Designing a minibinder against FlgN

A lone tyrosine stands among the leucines, isoleucines and glutamates of a largely helical site on the bacterial flagellar protein FlgN. The binder was a 93-residue helical protein, altered one swap at a time. All structures and binding effects described here were computed, not measured.

Target sequence: MSVDLNNFEVLLREERALYTRILEKLNELIKAGRMKDGDKISEITSELITIESDASRREEEMTDLVHKTAEKIGIEPTNFKLSLLDKEGKYVSGIDELRRLVSEVARSAAEASGVLSANVEIIEETVKILESLDARAGGYGPEKAKPFSSKLLDRSA

Starting binder, the first lead: MSKNRKKLIKRLAEFVRELVEESGDPEEVYKRFIDAFAELVKDSKKLKKLYKKFLKEMKKSDDPAEVIGEFIVDLFEELFDSLGPESLQRMLN

1. Put simply, F80M was predicted to make the binder stick less tightly. In helix 4, the binder's F80 had filled a mostly nonpolar pocket formed by target L26, L29, A109, A112, S113 and L116. Methionine reached only L26 and A109, and the binder shifted. A slim, flexible chain apparently could not replace the broad ring.

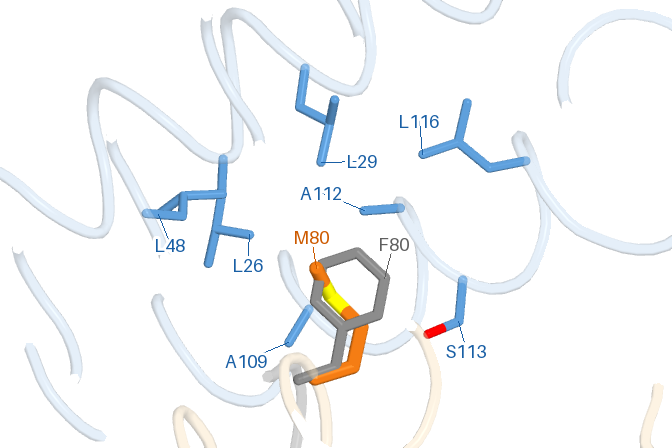
F80M beside target L26, L29, A109 and L116, with the old side chain gray, the new one orange and target residues blue. These views use one predicted model apiece and draw its polar contacts as dashes; a bond that most other predictions lack is treated as absent in the text.

2. Bearing the F80L swap, the binder was expected to bind less strongly than the current lead. Leucine kept target A109 and S113 but lost all three of the pocket's leucines. Together with methionine, this suggested that the pocket needed size and shape as well as hydrophobicity.

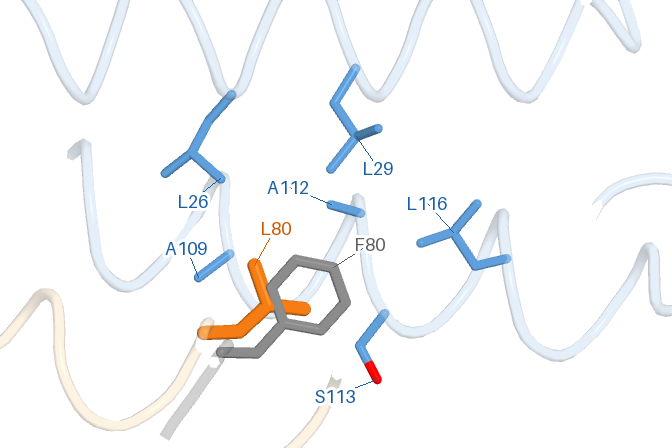
F80L with target L26, L29, A109, A112, S113 and L116.

3. For the F15K candidate, the predicted strength of binding shrank. The binder's F15, in helix 1, had lain against target E124, V127 and K128. Lysine touched only E124, without forming a salt bridge, and the binder moved. Losing the nonpolar cover over V127 probably contributed.

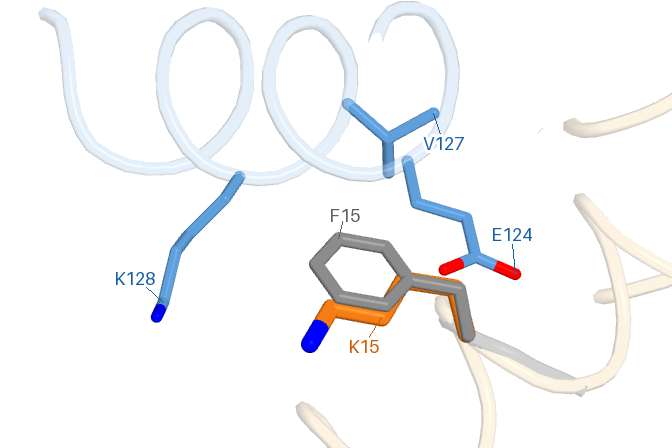
F15K with target E124, V127 and K128.

4. M58L was modelled as probably indistinguishable from the current lead and was not kept. The methionine in binder helix 3 had no consistent partner on the target. Leucine reached target L153, while binder L40 lost touch with target L130, so the gain and loss may have cancelled.

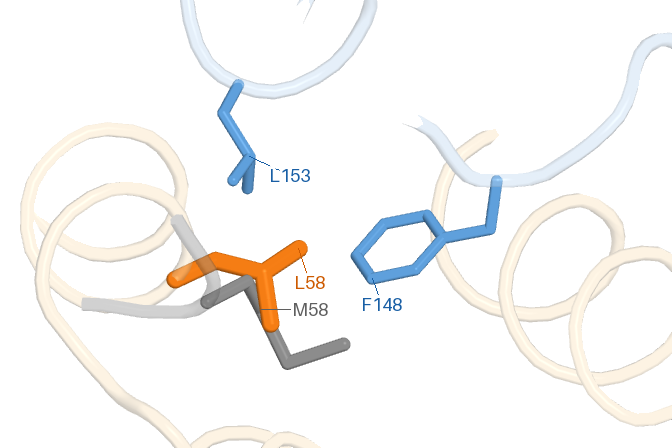
M58L with target F148 and L153.

5. In the predictions, the R32F candidate looked like a worse binder than the current lead. The arginine in binder helix 2 had formed a salt bridge with target E131, whereas phenylalanine found no lasting partner. The binder repositioned, and its L12, F15 and F33 each lost a contact. A long, polar side chain seemed better suited to this spot.

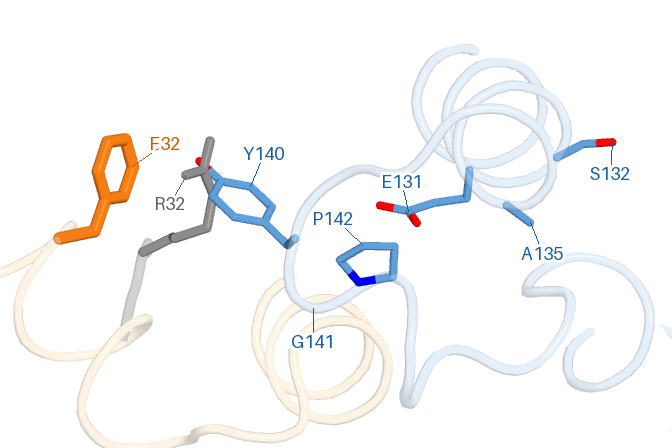
R32F with target E131, S132, A135 and Y140.

6. The F33H swap was predicted to loosen the binder's grip. The phenylalanine in binder helix 2 had rested on target V127 and E131. Histidine stayed against E131 and hydrogen-bonded to it, but let go of V127 as the binder shifted. The new polar bond apparently did not repay the lost nonpolar contact.

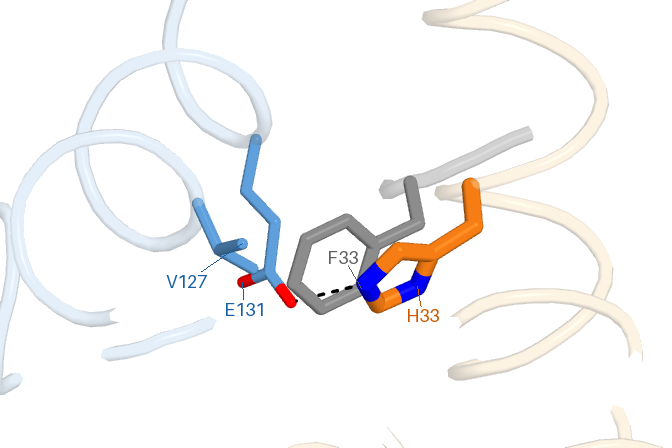
F33H with target V127 and E131.

7. With A36F, the binder was computed to bind less strongly. The alanine in helix 2 had only grazed target L130 and D134, and phenylalanine pressed against both, as well as E131. The binder settled differently and gained some contacts elsewhere, but its F33 lost target V127 and E131, and its L40 lost target L130. The ring probably displaced useful neighbours.

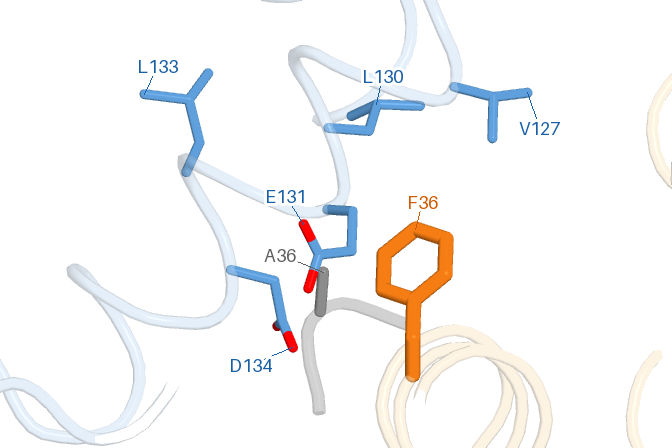
A36F with target V127, L130, E131 and D134.

8. For the M91K candidate, predicted binding strength fell sharply. The methionine in binder helix 5 had nestled against target M62 and T63. Lysine left both for a salt bridge with target E59, and the binder's placement changed. An ion pair was seemingly a poor exchange for that packing.

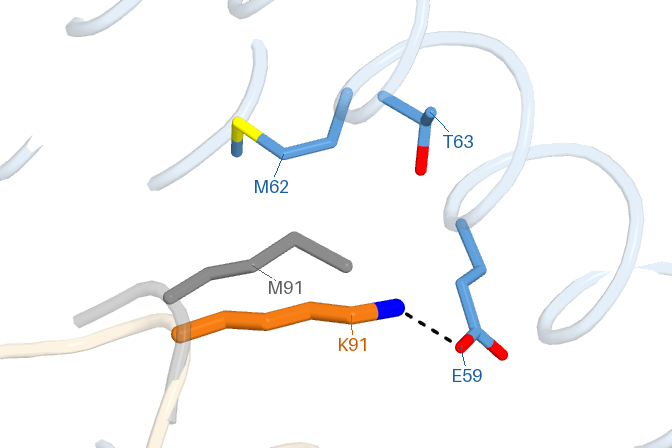
M91K with target E59, M62 and T63.

9. L75Y was flagged by the modelling as probably far looser than the current lead. At this position in binder helix 4, leucine and tyrosine alike only brushed target I49, so the direct contact did not explain the loss. The larger ring may have disturbed the binder's seating: its F33 came off target V127 and E131, and its D43 lost a hydrogen bond to target S53.

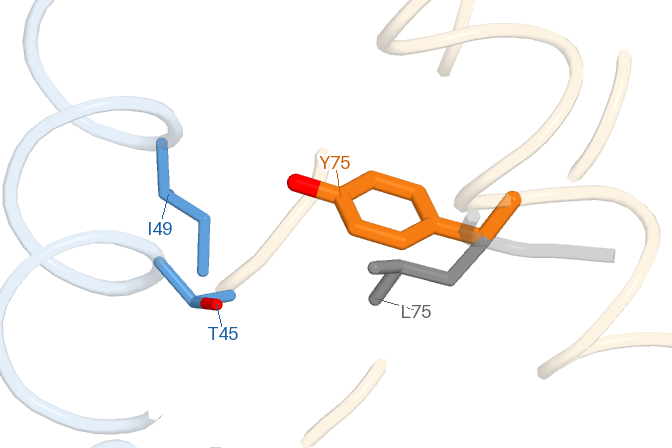
L75Y with target T45 and I49.

10. The F76K candidate looked, by prediction, like a much worse binder than the current lead. The phenylalanine in binder helix 4 had sat against target T45 and L116. Lysine instead hydrogen-bonded to target S113 and S117, and the shifted binder also lost the contact between its I72 and target V127. Putting a charge where a ring had covered nonpolar surface was probably costly.

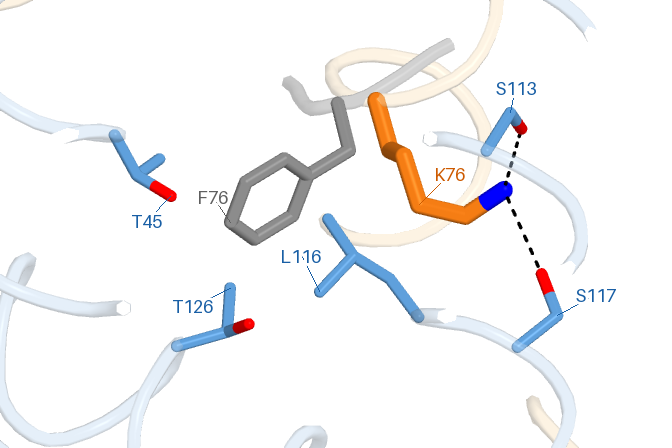
F76K with target T45, S113, L116 and S117.

11. In short, G84V was predicted to make the binder stick more tightly, and this candidate became the current lead. The glycine, in the loop between binder helices 4 and 5, had scarcely reached target V105. Valine fitted against both V105 and A106, plausibly filling a vacant nonpolar space. Farther along, binder R90 gained a hydrogen bond to target K81, and binder M91 gained packing and a backbone-to-backbone hydrogen bond with target L82.

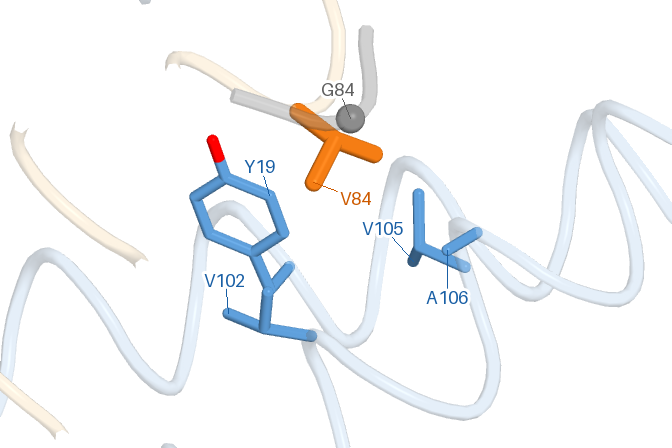
G84V with target Y19, V102, V105 and A106.

12. Bearing D43P as well, the binder was expected to bind more strongly than with G84V alone, and it took over as the current lead. The aspartate, in the loop after binder helix 2, had hydrogen-bonded through its backbone to target S53. Proline preserved that bond and added contacts with target I49 and T50. Its ring probably suited this surface better than a carboxylate and may also have stiffened the loop.

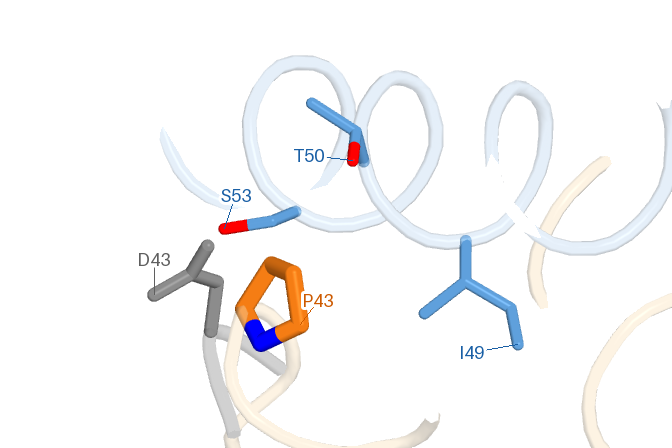
D43P with target I49, T50 and S53.

13. For the D35N candidate, the predicted strength of binding held steady, and the swap was not carried forward. The aspartate in binder helix 2 had lain close to the like charge of target D134. Neutral asparagine rested against D134, and binder R32 regained its salt bridge with target E131. The contacts did not explain why these favorable-looking changes brought no gain.

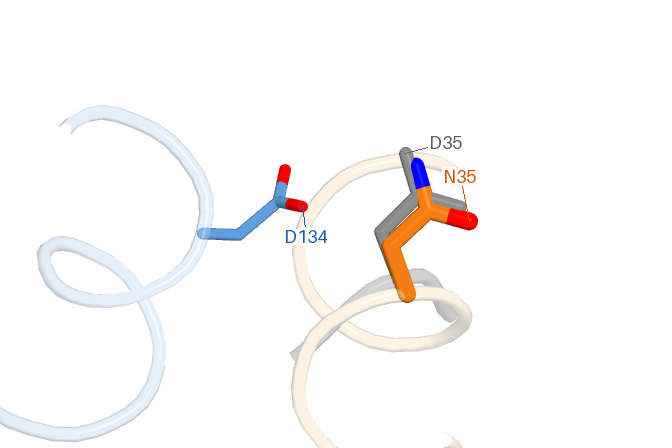
D35N with target D134.

14. F76I came out of the modelling as probably looser than the current lead, which stayed in place. Isoleucine gave up the phenylalanine's contacts with target T45 and L116 and only skimmed target I123. Since lysine had also lost both partners, the position appeared to need the ring's reach as well as its nonpolar character.

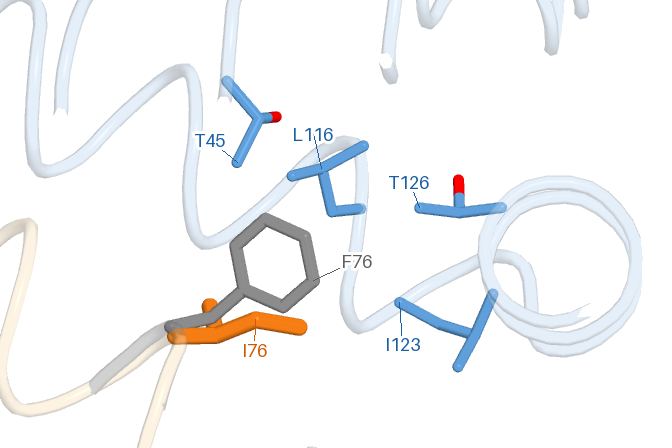
F76I with target T45, L116, I123 and T126.

15. The A36N candidate looked like neither a better nor a worse binder in the predictions, and it was set aside. In the current lead, binder A36 touched target D134 and hydrogen-bonded to it through the backbone. Asparagine hydrogen-bonded to the target backbone at L130, E131 and D134 and lay against L130 and L133. It seemed easier to accommodate than phenylalanine, though its new bonds may only have replaced those it would make with water.

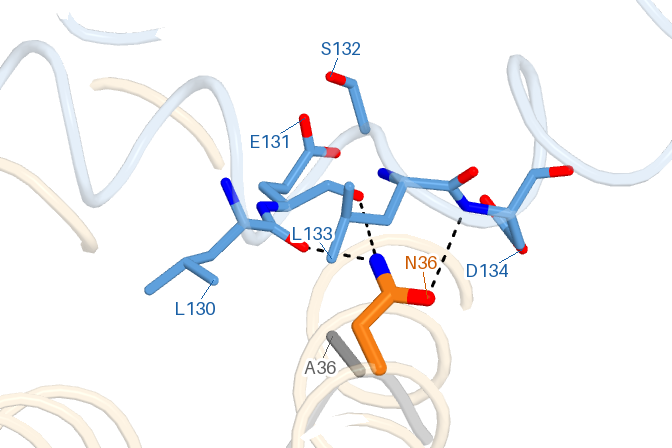
A36N with target L130, E131, L133 and D134.

The best design overall carried G84V and D43P. It was predicted to bind far better than the starting binder, with a confidently modelled interface.

Final binder: MSKNRKKLIKRLAEFVRELVEESGDPEEVYKRFIDAFAELVKPSKKLKKLYKKFLKEMKKSDDPAEVIGEFIVDLFEELFDSLVPESLQRMLN

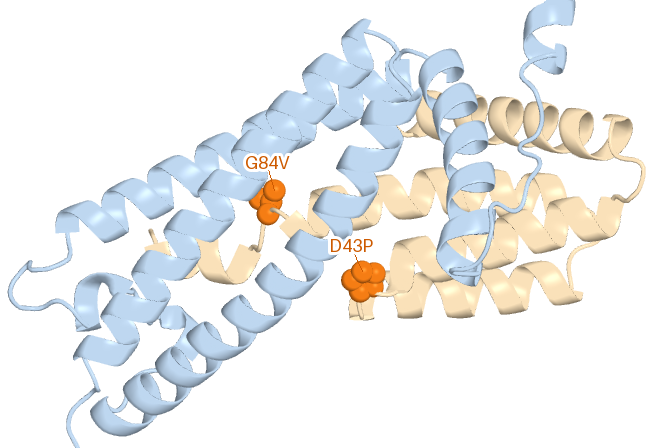
The whole final complex, with the target pale blue, the binder pale orange and the side chains that differ from the start as orange spheres.

Against FlgN, the predictions favored keeping four binder phenylalanines: F80 in the pocket around target L26, L29 and L116, F76 over target T45 and L116, and F15 and F33 on target V127. They also favored nonpolar M91 near target M62, arginine over phenylalanine at binder position 32, and leucine over tyrosine at 75. The predicted gains came from compact nonpolar side chains in binder loops, with valine at 84 against target V105 and A106 and proline at 43 against target I49 and T50.

The predictions argued against slimmer replacements for the rings at binder positions 76 and 80, and against bulky rings at 36 and 75. They likewise disfavored trading nonpolar packing for a hydrogen bond or salt bridge, as at 33, 76 and 91. Asparagine at 35 or 36 and leucine at 58 were tolerated but offered no predicted advantage.